# Mutating a nanobody against a NIPSNAP domain

The target was a NIPSNAP domain-containing protein from Candidatus Thorarchaeota: MAIYMLYRTKSKDEKSGELNELREEFEGIYKKYKVNIIGFWETADDPSEVYYISKYEDEADYKSTTDQLRSDERYAELTKKLEEVRLDFQAVKLTPLWIPE

The binder was a nanobody (VHH), starting as: QVQLQESGGGLVQAGGSLRLSCAASGRTFSNYSMGWFRQAPGKEREFVAAISSNGRRTYDADSVKGRFAISRDNAKNTVYLQMNSLKPEDTAVYYCAAAFLSQDPRKVDLVDYWGQGTQVTVSS

Modelled complex:
């Protein structure tokens, strides 16, 4: 059963540029490990708030992919920088009820 | 891999205090947010408190706010839960939890590693 992870990050308004720079660096990491990113979005008219969704084919894919990411030193470094920039965040594990074709 | 070992549980009178400790072993303690959960008999495991990897942010469940304080010592790879003004309702097995920085340490299903638990019993 496919798993979707929804992530939300909110920064201070003055930190939105730094948040966007981190997003670009994370995109490179996600490409390196072929993480299936459904998309990155910002809240309309609020660049200090971003959302993204990643998809995994099942629990095994989720664990394997996240284990690879967490073993990457650059990923850990970027994640620590993100923690310093964010005011608030959420992570939600989702399973699909209906995915349009 | 991260291994977690709790200590400091026991029997205490209502109104008393206990301090729980959780020693972490394995790689890269500083890459994890740490937390405490508890589970009373017949209930689901519930969030108690969490602390960010750098220790600068803490989160408390409403039921323990003002009574419990979480802290961490990254040099000793240890997280603590100071429990004050204990009530019989606080009786539970307390679990240390670790979640990688990208995960939300307040959610049971997003915790990456659990300790074995330590019993806290508060008598009236």
């Amino acid at each position: 059963m496919a798993i979707y992870m929804l992530y939300r990050t909110k920064s201070k308004d003055e930190k939105s540029g730094e948040l966007n720079e981190l997003r670009e660096e994370f995109e490179g990491i996600y490409k390196k490990y072929k993480v299936n990113i459904i998309g990155f979005w910002e809240t309309a008219d609020d660049p200090s708030e971003v959302y993204y969704i990643s998809k995994y084919e099942d629990e095994a894919d989720y664990k394997s992919t996240t284990d690879q990411l967490r073993s990457d030193e650059r990923y850990a470094e970027l994640t620590k920088k993100l923690e310093e920039v964010r005011l608030d965040f959420q992570a939600v594990k989702l399973t699909p009820l209906w995915i349009p074709e | 891999q991260v291994q977690l070992q709790e200590s400091g549980g026991g029997l205490v009178q209502a109104g008393g205090s206990l301090r729980l400790s959780c020693a972490a072993s394995g790689r890269t303690f500083s890459n994890y947010s740490m937390g405490w959960f508890r589970q009373a008999p017949g209930k689901e495991r519930e969030f108690v408190a969490a602390i960010s990897s750098n220790g600068r942010r803490t989160y408390d469940a409403d039921s323990v706010k003002g009574r419990f304080a979480i802290s961490r010592d990254n040099a000793k790879n240890t997280v603590y839960l100071q429990m004050n003004s204990l009530k019989p309702e606080d009786t539970a097995v307390y679990y240390c939890a670790a979640a990688f920085l990208s995960q939300d340490p307040r959610k049971v299903d997003l915790v990456d590693y659990w300790g074995q638990g330590t019993q806290v019993t508060v008598s009236s």

The target site spanned helical residues, including R70, Y75, K80 and E83, the loop residue R86, and strand residues, including M5 and L87 to K93. Numbering is sequential along each chain, without an antibody scheme.

All structures and binding effects here are a model's estimates, not measurements. Each mutant was compared with the baseline, the best design up to that point.

## 1. S33Y

Binder S33, in CDR1, only grazed target E83. Tyrosine was predicted to strengthen binding and entered the baseline. It hydrogen-bonded to target R86 and packed against F89, probably bridging a gap too wide for serine.

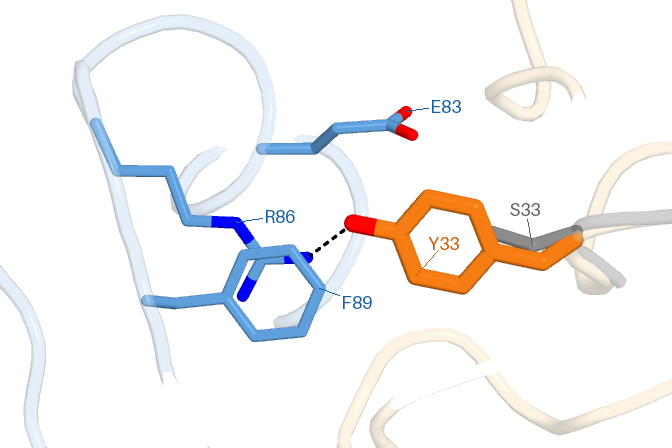
S33Y beside target E83, R86 and F89, with the old side chain gray, the new one orange and the target's residues blue. Only one of the repeated predictions is pictured each time, with dashes for its possible hydrogen bonds; a bond that most other predictions lack is treated as absent in the text.

## 2. S30D

In CDR1, S30 hydrogen-bonded to target K80. Aspartate ranked about the same and was not kept. It formed a salt bridge with K80, perhaps worth little more than the hydrogen bond once the cost of shedding water was paid.

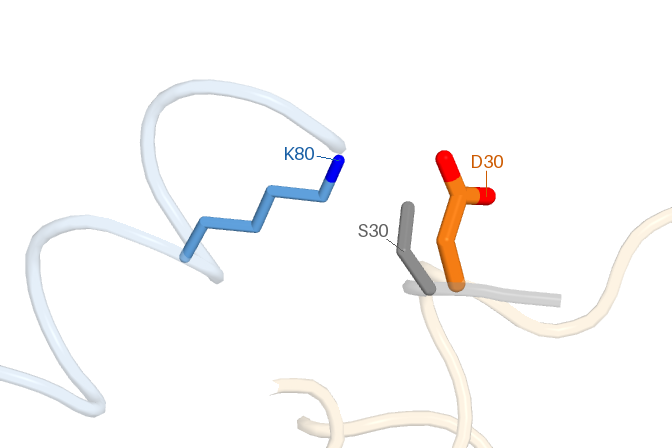
S30D beside target K80.

## 3. S102D

S102, in CDR3, lay loosely against the target near R70 and Y75. Aspartate brought a predicted gain and was carried forward. It formed a salt bridge with R70 and both hydrogen-bonded to and packed against Y75. These contacts apparently outweighed the loss of binder Y33 and P105 packing on target F89.

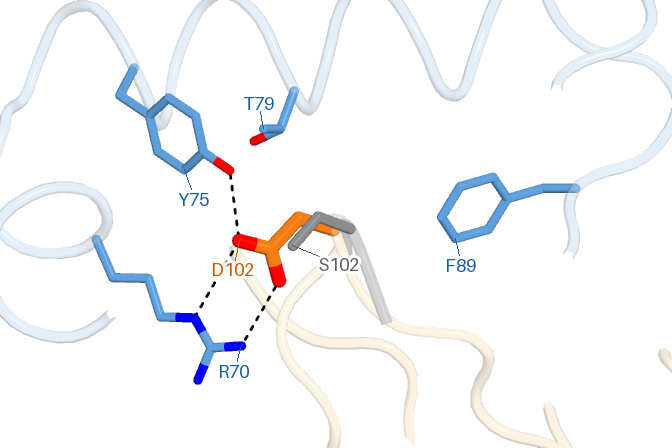
S102D with target R70, Y75, T79 and F89.

## 4. Y33L and D102V

Binder Y33 bonded to target R86, while D102 engaged R70 and Y75. The double mutant ranked far lower, and the model could not place it reliably. Neither aliphatic side chain could supply the original polar bonds, but their separate effects were unknown.

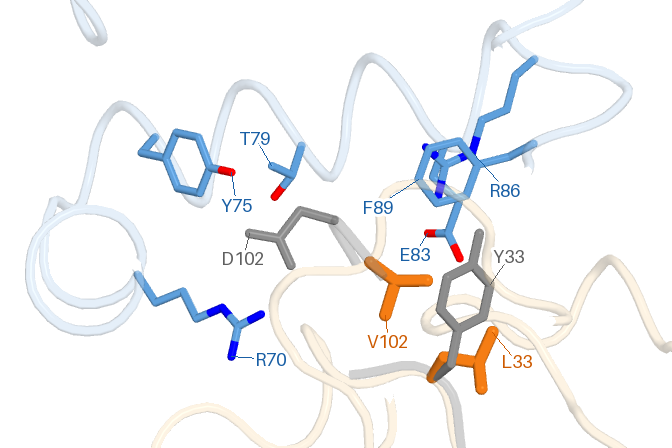
Y33L and D102V, overlaid on the baseline pose, with target R70, Y75, E83 and R86.

## 5. S52T

S52, in CDR2, just brushed target E83. Threonine was predicted to be harmless but no better, so serine stayed. The slightly larger residue packed against E83, presumably too small an addition to matter.

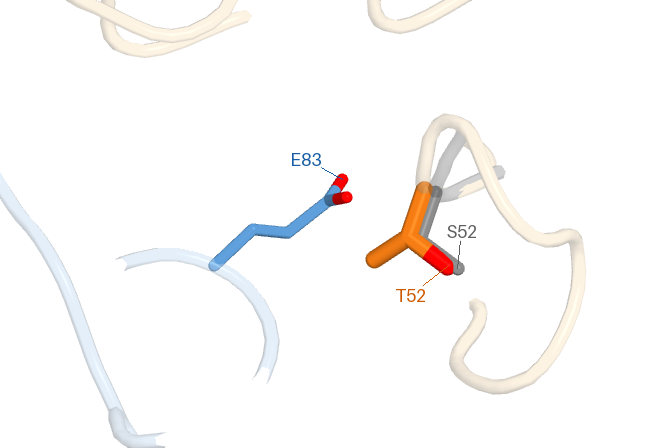
S52T beside target E83.

## 6. Q103G and K107R

In CDR3, Q103 hydrogen-bonded to target Y62, and K107 to the backbone of target A91. Predicted binding was stronger, and both mutations joined the baseline.

Neither new residue made much contact, but binder Y33, Y59 and D104 gained packing on target F89. Glycine may have let the loop settle closer, although neither mutation was tested alone.

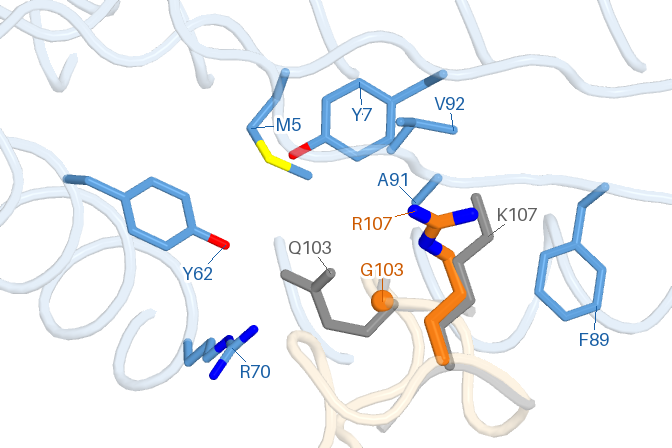
Q103G and K107R near target Y62, F89, A91 and V92.

## 7. Y33A and L101I

Y33 contacted target R86 and F89. L101, in CDR3, packed against target T79, K80 and E83 and bonded to R86 through its backbone. Together, the mutations produced a large predicted loss.

Alanine made no lasting contact, isoleucine kept all but the E83 contact, and binder Y59 and D104 left F89. Removing the ring was a plausible cause, though isoleucine may have contributed.

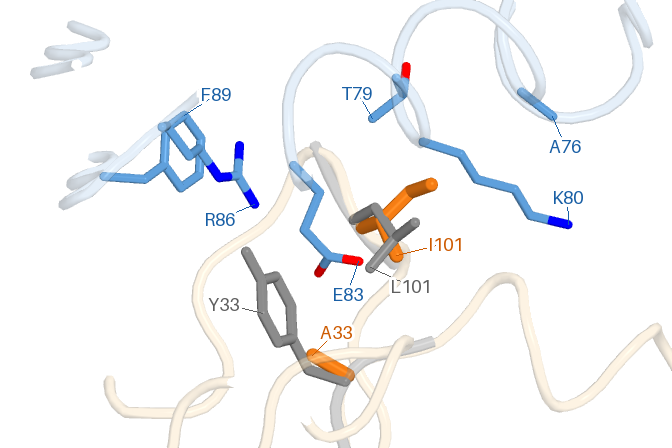
Y33A and L101I with target T79, K80, E83, R86 and F89.

## 8. L110N

L110, in CDR3, rested on target M5, A91 and K93. Asparagine was predicted to weaken binding. It only skimmed A91, and binder D104 lost its hydrogen bond to that residue's backbone. A polar amide probably suited this patch of methyl and methylene groups poorly.

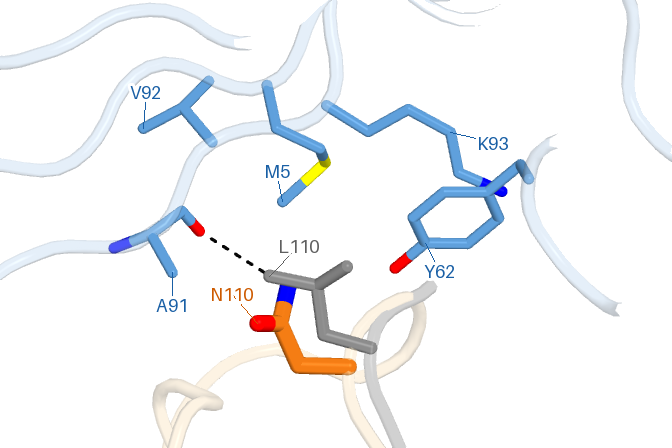
L110N near target M5, A91 and K93.

## 9. L101Q and R106H

L101 lay against the target helix at T79, K80 and E83, while CDR3's R106 hydrogen-bonded to the backbone of target F89. This mutant ranked much lower.

Glutamine gained a hydrogen bond to T79 but lost the E83 packing, histidine found no stable partner, and binder S53 lost its bonds to E83. The new polar contact evidently could not offset the combined losses.

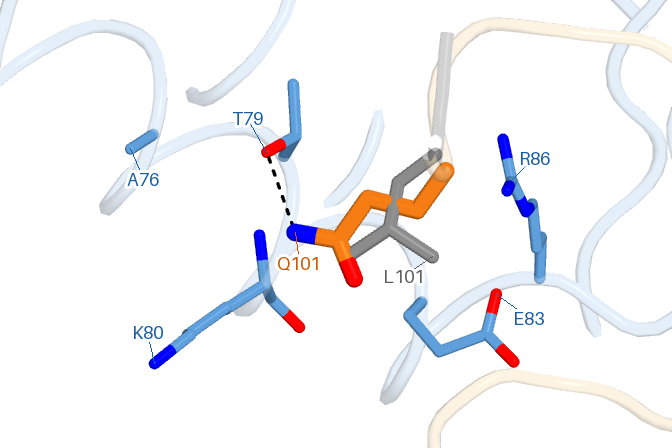
L101Q with target T79, K80, E83 and R86.

## 10. D104F

D104, in CDR3, packed against target F89 and A91 and hydrogen-bonded to the A91 backbone. Predicted binding was far weaker with phenylalanine. The ring made only glancing contact, and binder Y33, Y59 and P105 all left F89. This position seemed to need a compact polar residue, despite its hydrophobic neighbors.

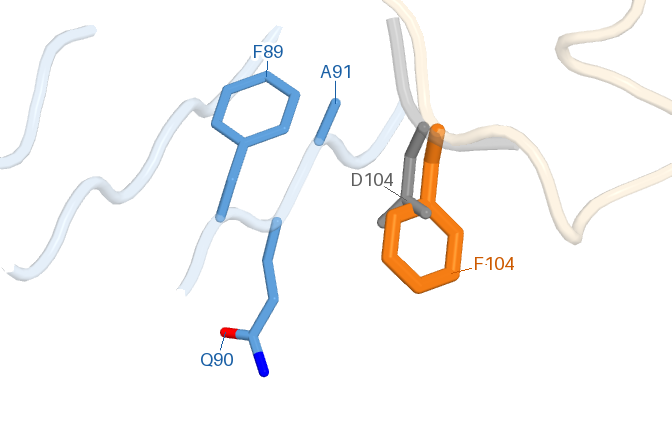
D104F beside target F89, Q90 and A91.

## 11. S53R

S53, in CDR2, hydrogen-bonded to target E83 through both backbone and side chain. Arginine was predicted to be very harmful. It formed salt bridges with target E83 and E84 and packed against K80, but serine's bonds were gone. Close geometric fit probably mattered more than complementary charge.

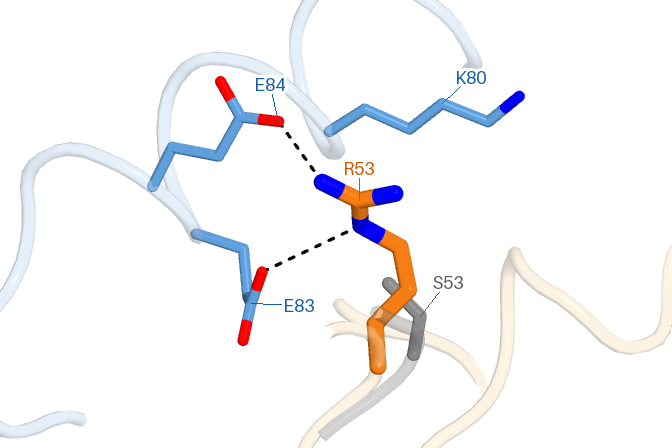
S53R with target K80, E83 and E84.

## 12. N31D and L110F

CDR1's N31 hydrogen-bonded to target K80, and L110 covered target M5, A91 and K93. The pair ranked lower.

Aspartate formed a salt bridge with K80. Phenylalanine kept M5 and A91 but lost K93, while binder D104 lost its hold on A91. The ring may have displaced the loop, but its effect was not isolated.

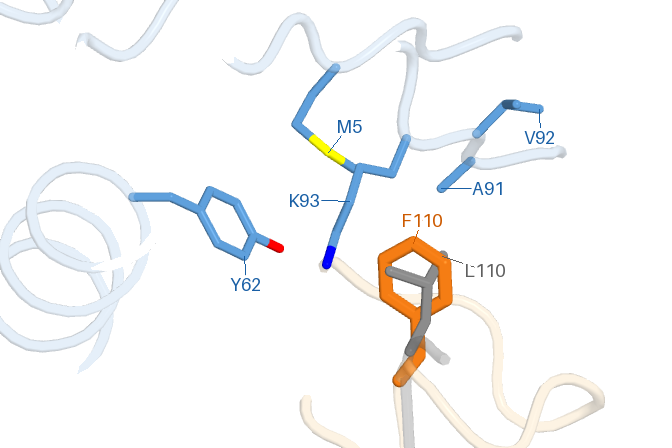
L110F near target M5, A91 and K93.

## 13. S30F

S30 still hydrogen-bonded to target K80. Phenylalanine gave a predicted loss. It scarcely reached the lysine and could not replace the bond. Since serine and aspartate had ranked alike, a polar partner for K80 appeared to be what counted.

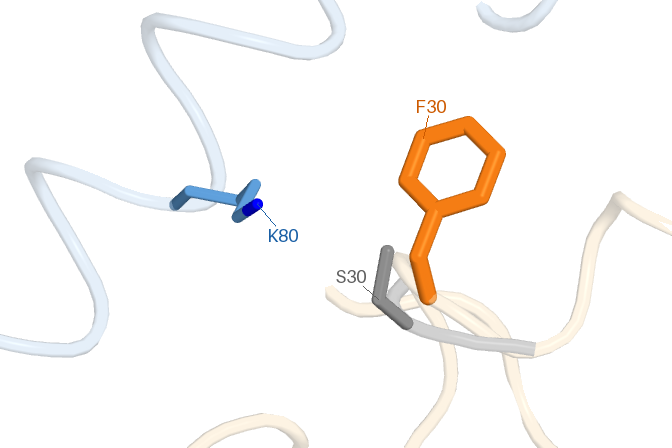
S30F beside target K80.

## 14. R106N

R106 reached the backbone of target F89. Asparagine was predicted to weaken binding sharply. It made no persistent contact, and binder Y33, Y59 and D104 lost their F89 packing. Like histidine, it was probably too short to tether the loop to the strand.

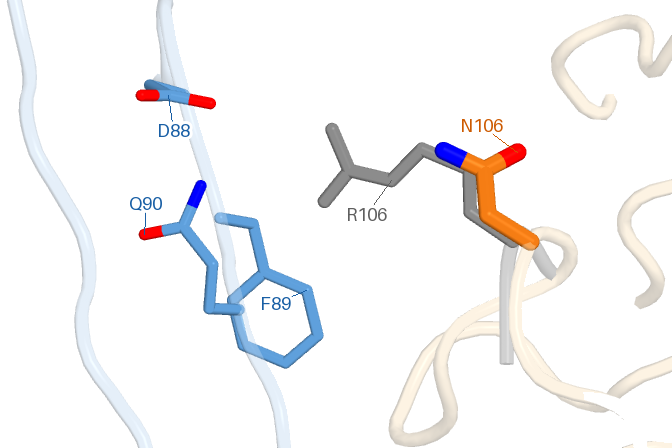
R106N near target D88, F89 and Q90.

## 15. G103L

G103 lightly touched target F89 and A91. With leucine, the design ranked far lower. The new side chain packed against target R70, but binder Y33, Y59 and D104 came off F89. These were the contacts gained in mutant 6, suggesting that glycine's small size or flexibility had permitted them.

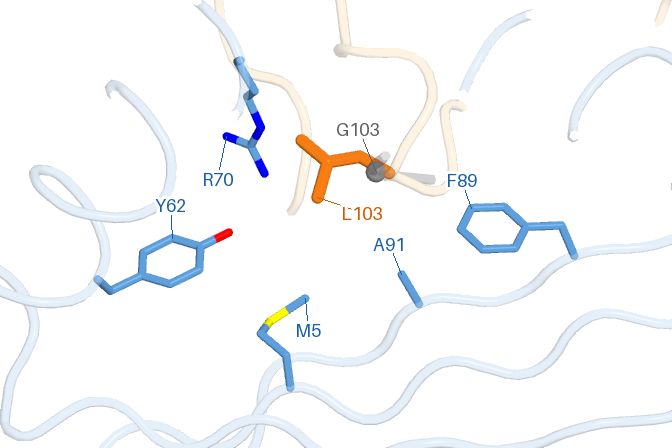
G103L with target R70, F89 and A91.

## 16. R56I and F100M

R56, in CDR2, made marginal contact with target E84, and F100, in CDR3, packed against target R70 and Y75. The result was a large predicted loss.

Isoleucine had no consistent partner, and methionine retained only R70. Binder Y33 and R57 engaged target E83 as S53 let go. Lost aromatic packing may have mattered, but either mutation could have driven the rearrangement.

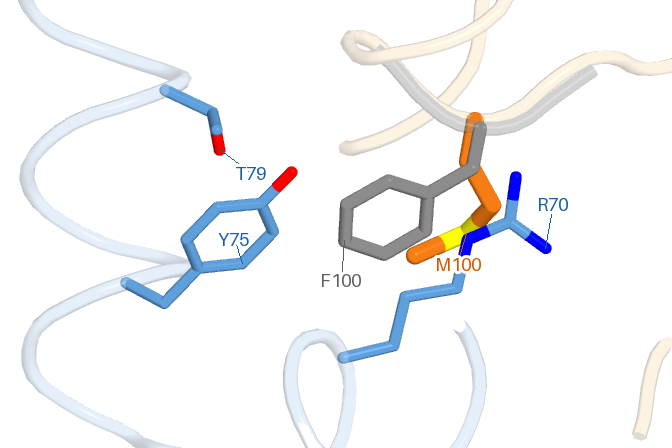
F100M with target R70, Y75 and T79.

## 17. Y33A and F100L

Y33 held target R86 and F89, and F100 lay against R70 and Y75. Predicted binding was much weaker without the two rings. No trustworthy pose emerged, so contacts could not explain the result or divide it between the mutations.

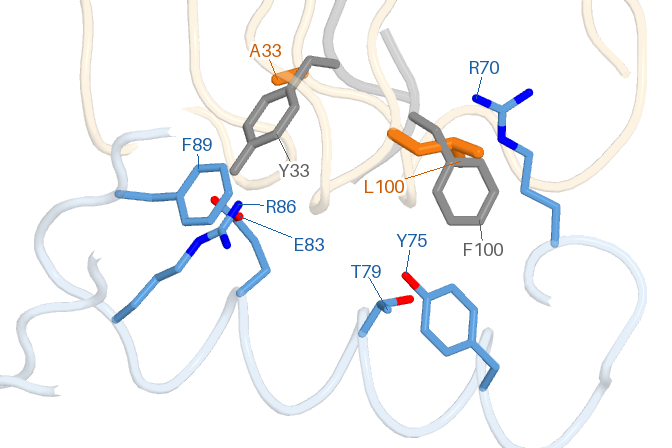
Y33A and F100L with target R70, Y75, R86 and F89.

## 18. D104Q and L110D

D104 bonded to the backbone of target A91, and L110 packed on M5, A91 and K93. The combination was predicted to be highly harmful.

Glutamine packed against target F89 and Q90 but lost the backbone bond. Aspartate made no sustained contact, even with K93 nearby. Both changes probably loosened CDR3 from the strand.

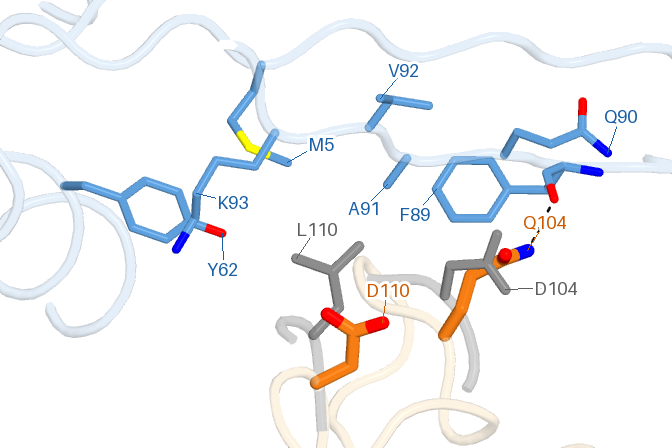
D104Q and L110D with target M5, F89, Q90, A91 and K93.

## 19. Y33R

Y33 hydrogen-bonded to target R86 and packed against F89. Arginine ranked far lower. It placed a positive charge beside R86, and binder Y59 and D104 lost their F89 packing. Repulsion probably compounded the loss of the ring, whose absence was common to every substitution of Y33.

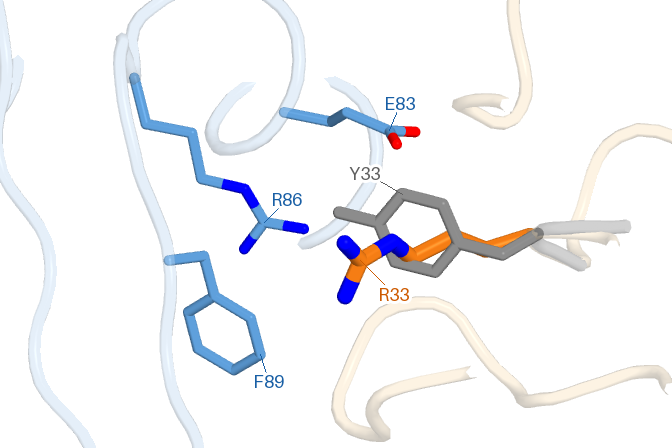
Y33R near target E83, R86 and F89.

## The final design

The best design was mutant 6, carrying S33Y, S102D, Q103G and K107R: QVQLQESGGGLVQAGGSLRLSCAASGRTFSNYYMGWFRQAPGKEREFVAAISSNGRRTYDADSVKGRFAISRDNAKNTVYLQMNSLKPEDTAVYYCAAAFLDGDPRRVDLVDYWGQGTQVTVSS

It ranked far above the start, and its predicted interface was moderately confident.

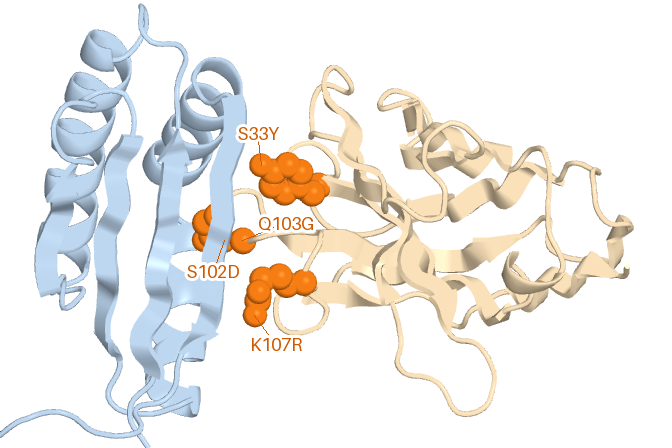
The final complex, with the target pale blue, the binder pale orange and the side chains that differ from the start as orange spheres.

## What the target wants

Along the target's strands, the predictions favored a close-fitting cluster of binder Y33, Y59, D104 and P105 around F89. Position 33 did best with tyrosine, which also bonded to target R86. Position 103 favored glycine, 104 a short aspartate and 106 a long arginine, the last two bonding to the target backbone. Leucine at 110 suited target M5, A91 and K93.

Along the helices, they favored aspartate at 102 facing target R70 and Y75, serine at 53 facing E83, and a small polar residue at 30 facing K80. Binder F100 and L101 supplied packing, though they were only mutated alongside other positions.

They disfavored bulk at 53, 103 and 104, positive charge at 33, a shorter side chain at 106 and polarity at 110. An added salt bridge or hydrophobic contact was no guarantee of a predicted gain, especially when it displaced an existing hydrogen bond or the packing around F89.